Fitting a minibinder to a PhnB-like protein

How can one small protein cover exposed methionine, leucine and aromatic side chains while also satisfying the charges and backbone groups between them? That is the problem at this site on a PhnB-like domain-containing protein from Lactobacillaceae. The 69-residue binder meets it with two helices and the loop that joins them.

The target sequence: MNGVPTMQAKLIPYLEFENAKEAIAYYQSVFGATNAYRVSPTAEEVEQFGLAPTVDLDEMTMSGGFKILGLDIQCADALMGQPTSSTLISLMIDVDADDSASVKELTGLYQRLLKFDVKVISPFGEQSSGGKMGQVVDAYGITWILREQTMPGETVDDNA

The starting binder: DPDEEMLAILERMYKIQKKRFENGERPNLEPDYIQPESENKEQFKDLLSQLKLRFDRFLARVEEKRARQ

Modelled complex:
């Protein structure tokens, strides 16, 4: 084990969709997702099943993933009925306001989302405590919190 | 039984992908995904991990459903 283990971990949203092939295309188009991949059954797997299934295997996604603003997300087809959305979990994309490249990317993401079928809960705009924050709900019912701020607790906009 | 069919499919896919990994093959990804060759082994390990996760989740949910009946 290298270094201090207390800093080496990632949290990756794992999303199940009724049709992950379609969902990946949605996130590529609407969110500008990159590095998309998915795995479906191969011809060898179809042959080894011995019976051609009634399911279109090319539409089946055993595993997949993509990146939004460089953040990893993994996904797959739901197996236990239709997936449901809830308000229990939201996904926050939180960028450092001092990183101009990330700020530009986040602003660009919000502008792109406005052009598509996203529901705006609160517009991405300035907060009285400093920074910017907004909330949208995508076509699959996932709430995204978009936040831009400086180091927590260090900087406050004195003009507010 | 649709649940047993899904379990069989997931188990078979895991075994096939594991065999491909052990044979040094590349993951079967969509054509427009570009991956450095040095990441192929790690991508395959991730694929195997995801397939195992899905099997275990599905089996657990089936067992819960049966225990409620």

Each variant carries one or two swaps in the parent sequence, meaning the best binder so far. The structures, and whether a swap strengthens or weakens binding, come from computation and are untested by experiment.

What happens with Met13 to Thr in the first helix and Arg54 to Lys in the second? The variant ranks worse. The binder's Met13 rests against target Pro41, Phe49 and Met62, while its Arg54 hydrogen-bonds to the target backbone at Met62 and Asp77. Shorter side chains may miss these partners, but the variant cannot be placed reliably, and neither swap can be blamed alone.

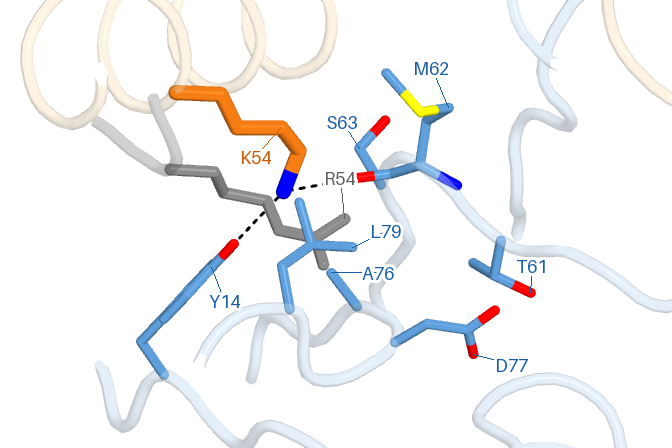
Arg54 to Lys near target Met62, Asp77 and Leu79, with the old side chain gray, the new one orange and target residues blue. Each close-up shows one of several predicted models, with close polar atoms joined by dashes; the text follows the consensus of the predictions, so the two can differ.

How does Asn28 to Glu, in the loop, fare? It is predicted to be harmful. The original amide lies against target Thr42. A longer, charged side chain may fit poorly there, though the new binding geometry is uncertain.

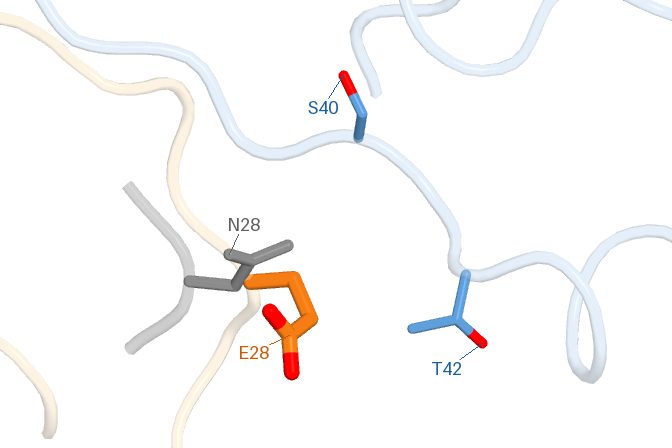
Asn28 to Glu beside target Ser40 and Thr42.

What about Asn28 to Phe? This also ranks worse, with no dependable model of the complex. Since both an acid and an aromatic ring fall short, the spot beside target Thr42 probably prefers a compact polar residue.

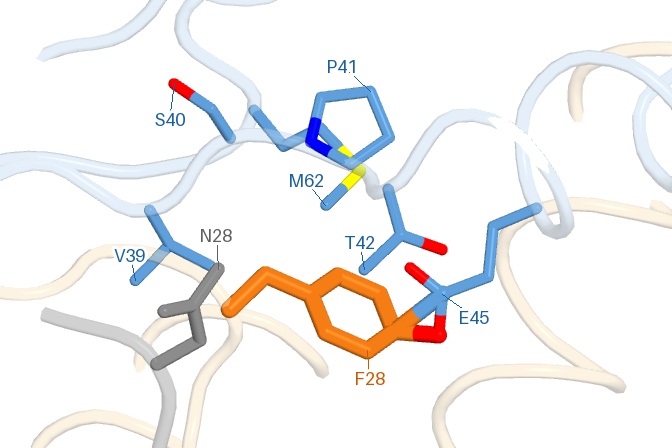
Asn28 to Phe with target Val39, Ser40, Pro41 and Thr42.

What does Arg54 to Ile do? It is expected to reduce affinity. Isoleucine could in principle keep arginine's packing against target Ala76 and Leu79, but its side chain cannot hydrogen-bond to the target backbone. Lost polar bonding is a plausible cause, although the variant's placement is unresolved.

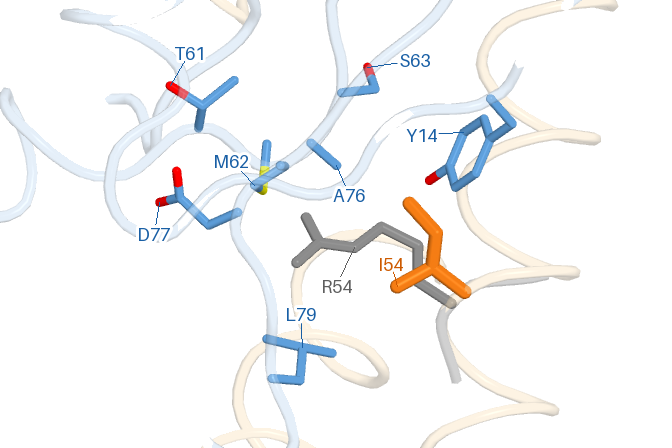
Arg54 to Ile, overlaid on the parent's pose, near target Ala76, Asp77 and Leu79.

How do Arg12 to Tyr and Phe58 to Trp, one in each helix, work together? The pair is inferior by the score. The binder's Arg12 bonds to the backbone of target Gln48, and its Phe58 covers target Leu79 and Met80. The new rings may disturb either patch, but no trustworthy structure shows which.

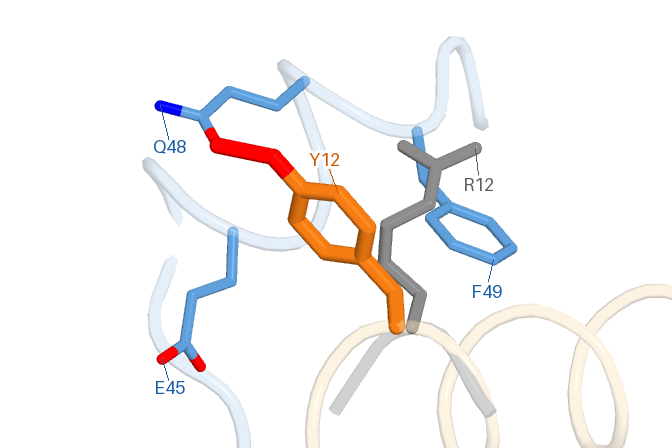
Arg12 to Tyr near target Glu45, Gln48 and Phe49.

What follows from Gln17 to Ala in the first helix with Gln50 to Lys in the second? The combination is predicted to be harmless, ranking about level, so the parent sequence stays. Alanine gives up a hydrogen bond to target Glu45. Lysine trades one to target Tyr37 for bonds to target Ser63, Gln74 and the Gly64 backbone, while binder Asp46 switches from Gln74 to Ser63. Gains and losses may cancel.

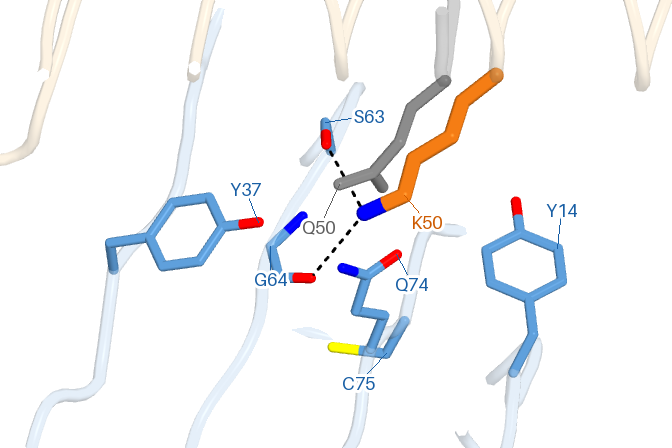
Gln50 to Lys among target Tyr37, Ser63, Gly64 and Gln74.

What is the effect of Glu30 to Asp in the loop with Leu53 to Tyr in the second helix? The variant is predicted to bind far better and becomes the parent sequence. Aspartate keeps the salt bridge to target Arg38 and adds a backbone-to-backbone hydrogen bond with it, despite the like charge of target Asp58 nearby. Binder Tyr33 gains contact with target Ile24, Ala36 and Arg38, and the new Tyr53 lies on target Tyr14, as leucine does in the start. The shorter acid may draw the loop closer, and the two rings may pair well, but their contributions cannot be separated.

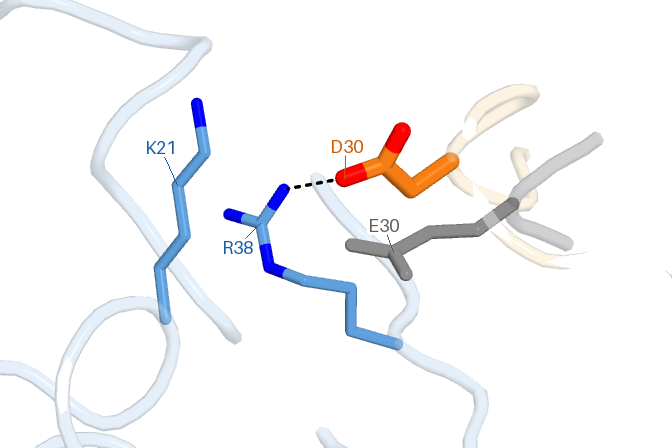
Glu30 to Asp with target Lys21 and Arg38.

How does Asp46 to Asn, in the second helix, compare? It ranks far worse. Aspartate hydrogen-bonds to target Gln74, and the variant has no reliable bound arrangement. An amide could also make that bond, so the contacts do not explain the drop.

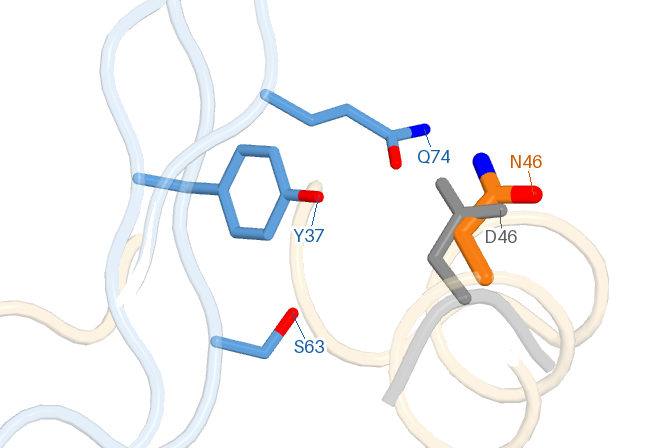
Asp46 to Asn, overlaid on the parent's pose, near target Tyr37, Ser63 and Gln74.

What about Leu29 to Val in the loop and Leu47 to Arg in the second helix? Together they are expected to reduce affinity sharply. The binder's Leu29 touches target Tyr37, and its Leu47 sits against target Met62 and Ser63. Trimming one leucine and putting a charge in place of the other could spoil this packing, though the new contacts are unknown.

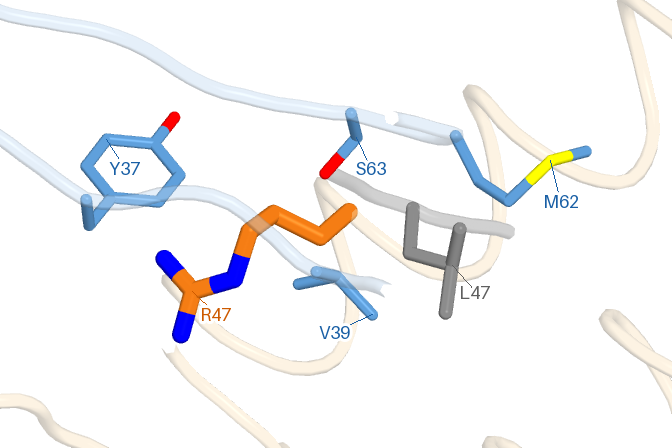
Leu47 to Arg among target Tyr37, Val39, Met62 and Ser63.

What does Gln35 to Arg do in the loop? The variant is predicted to bind worse. Glutamine bonds to the backbone of target Asn35 and Ala36 and leans on target Tyr37. Arginine finds no lasting partner, and the binder shifts, suggesting that a long, charged side chain does not settle here.

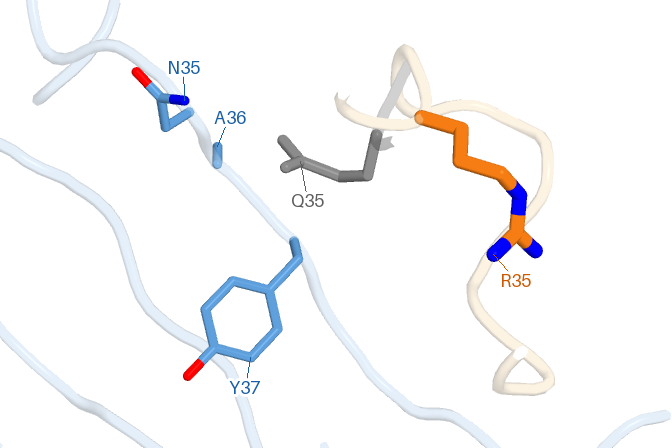
Gln35 to Arg beside target Asn35, Ala36 and Tyr37.

How does Arg12 to His fare? It is predicted to be very harmful. Histidine still touches target Phe49 but loses arginine's bonds to the target backbone at Gln48 and Phe49. The binder moves, and its Met13, Ile16 and Gln17 lose contacts with that same target helix. Arginine's reach probably helps hold the two helices together.

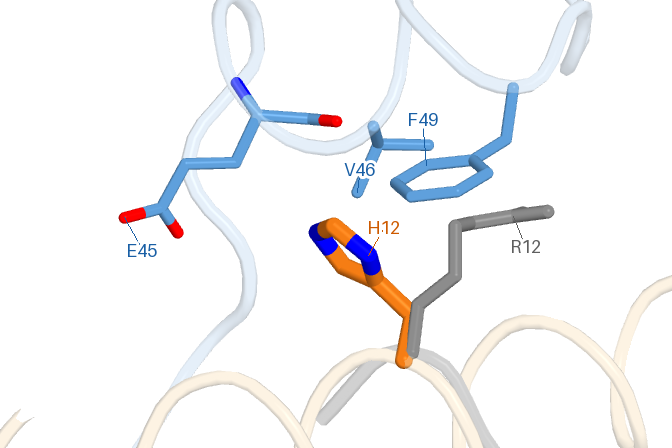
Arg12 to His near target Glu45, Val46 and Phe49, with the parent overlaid on the new pose.

What comes of Arg20 to Ser in the first helix with Phe58 to Asp? This variant is far inferior by the score, and its position on the target is unclear. The swaps remove a salt bridge to target Glu45 and put a charge where a ring meets target Met80. Either could be costly.

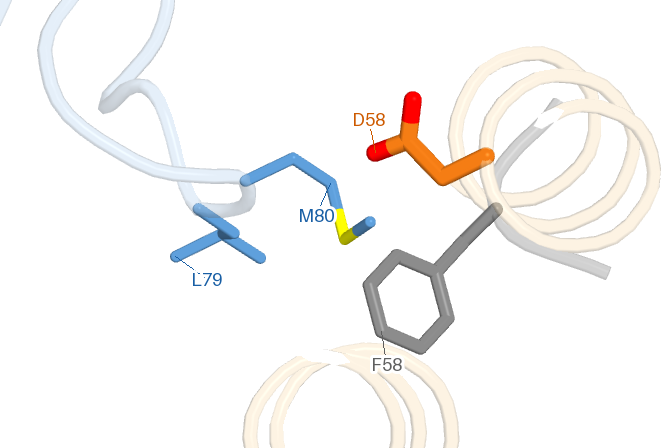
Phe58 to Asp beside target Leu79 and Met80.

What about Arg57 to Ile and Arg61 to Trp, both in the second helix? The pair ranks worse. Both new side chains meet target Met80, which binder Arg61 only grazes, but the salt bridge from binder Arg57 to target Glu16 disappears. The binder also shifts, losing contacts with target Glu45, Gln48 and Leu51. The added nonpolar contact apparently fails to compensate.

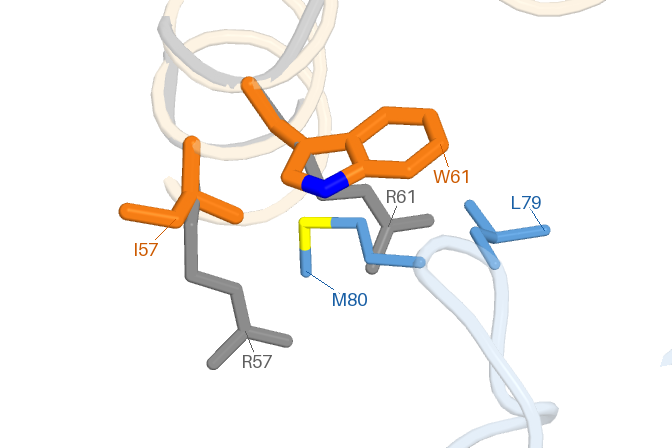
Arg57 to Ile and Arg61 to Trp near target Leu79 and Met80, with the parent overlaid on the new pose.

What happens with Arg54 to Gln and Phe58 to Gln? The pair is expected to enhance affinity, and both swaps enter the parent sequence. Binder Gln54 exchanges a bond to the target Asp77 backbone for one to target Tyr14 and still touches target Leu79. Binder Gln58 stays against target Met80, while the binder's Leu10 and Met13 gain contact with Met80 and Leu79, respectively. Smaller side chains may let the first helix approach this patch, though neither swap is tested alone.

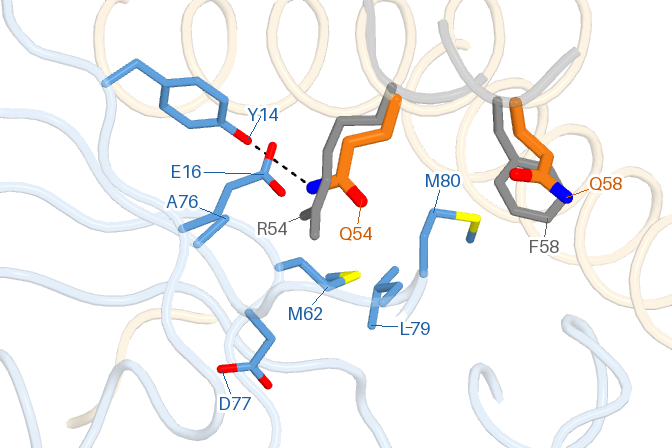
Arg54 to Gln and Phe58 to Gln with target Tyr14, Asp77, Leu79 and Met80.

How do Ile16 to Leu and Arg20 to Asn compare, both in the first helix? They are predicted to be harmful together. Leucine keeps contact with target Gln48 and Phe49 and also reaches target Glu45, where asparagine offers a neutral hydrogen bond in place of the salt bridge. The binder's loop loses some contacts with target Asn35 and Tyr37. Either the missing charge pair or the looser loop could account for the result.

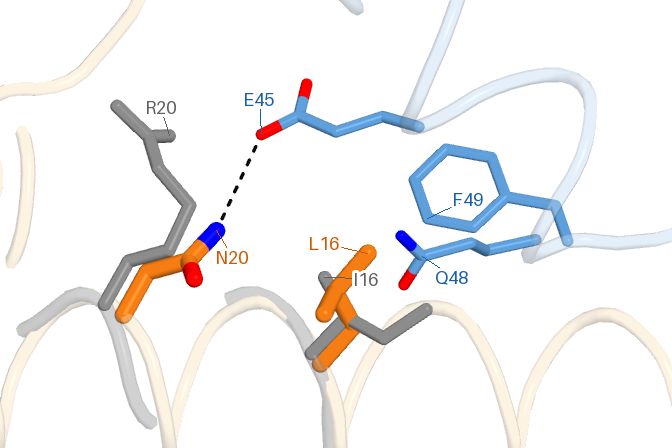
Ile16 to Leu and Arg20 to Asn facing target Glu45, Gln48 and Phe49.

What does Gln35 to Val do? It ranks about the same and is not carried forward. Valine stays against target Tyr37 without glutamine's bonds to the target backbone. Those bonds therefore seem dispensable, and arginine's poorer showing here more likely reflects its size or charge.

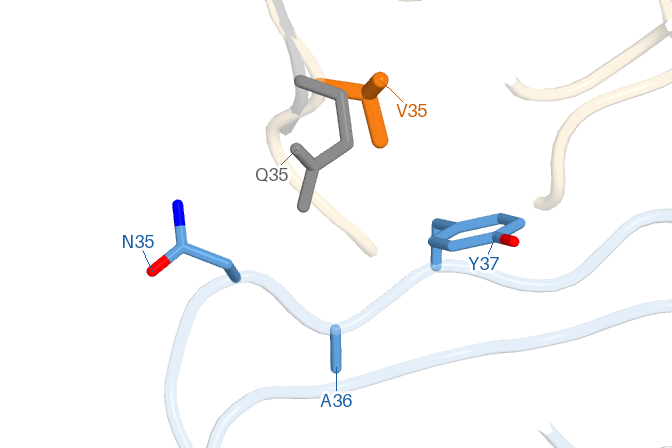
Gln35 to Val beside target Asn35, Ala36 and Tyr37.

How does Asp46 to Asn fare in the current parent sequence? Here it is predicted to be helpful, and it is kept. Asparagine retains the bond to target Gln74 and adds one to target Tyr37, perhaps because an amide can both donate and accept. Binder Tyr33 gains contact with target Gln28, while binder Leu10 and Gln35 lose some contacts. The same swap ranks far worse alongside binder Arg54 and Phe58, so its value appears to depend on the rest of the helix.

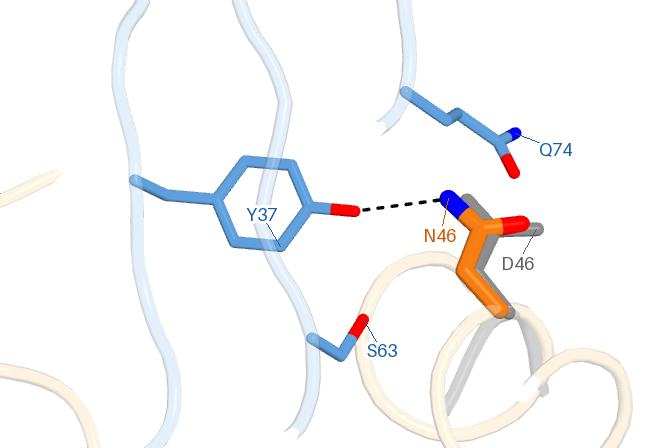
Asp46 to Asn with target Tyr37, Ser63 and Gln74.

This variant is the best overall and ranks far better than the start, with a confidently modelled interface. It carries Glu30 to Asp, Asp46 to Asn, Leu53 to Tyr, Arg54 to Gln and Phe58 to Gln.

Its sequence: DPDEEMLAILERMYKIQKKRFENGERPNLDPDYIQPESENKEQFKNLLSQLKYQFDRQLARVEEKRARQ

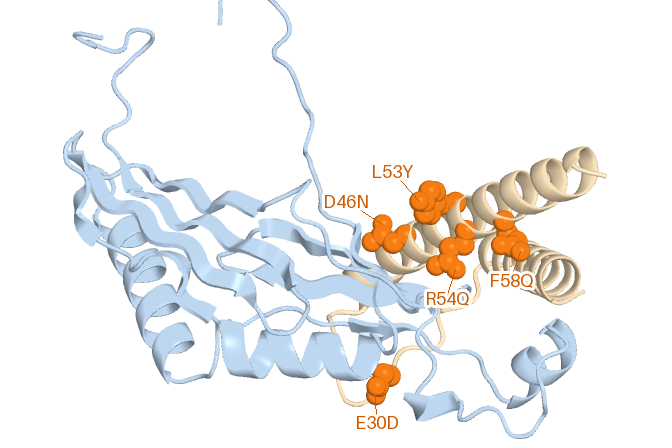
The final complex, with the target pale blue, the binder pale orange and side chains that differ from the start as orange spheres.

In the binder's first helix, the predictions favor long, positive side chains at positions 12 and 20, reaching the target's Phe49 backbone and Glu45, with nonpolar Met13 and Ile16 between them. In the loop, they favor compact Asn28 along the target backbone at Ser40 and Pro41, a short acid at 30 for target Arg38, and retaining the broad packing of Tyr33. Position 35 accepts glutamine or valine.

In the second helix, they favor leucine at 47 against target Met62, tyrosine at 53 against target Tyr14 and arginine at 57 for target Glu16. Neutral amides at 46, 50 and 54 supply hydrogen bonds, and another at 58 covers target Met80. Several of these preferences rest on paired swaps, and Asn46 is favored only with Gln54 and Gln58 present. The predictions argue against histidine at 12, larger residues at 28, arginine at 35 and a purely nonpolar side chain at 54, and against combinations that put a charge at 47 or give up the salt bridges to target Glu16 and Glu45.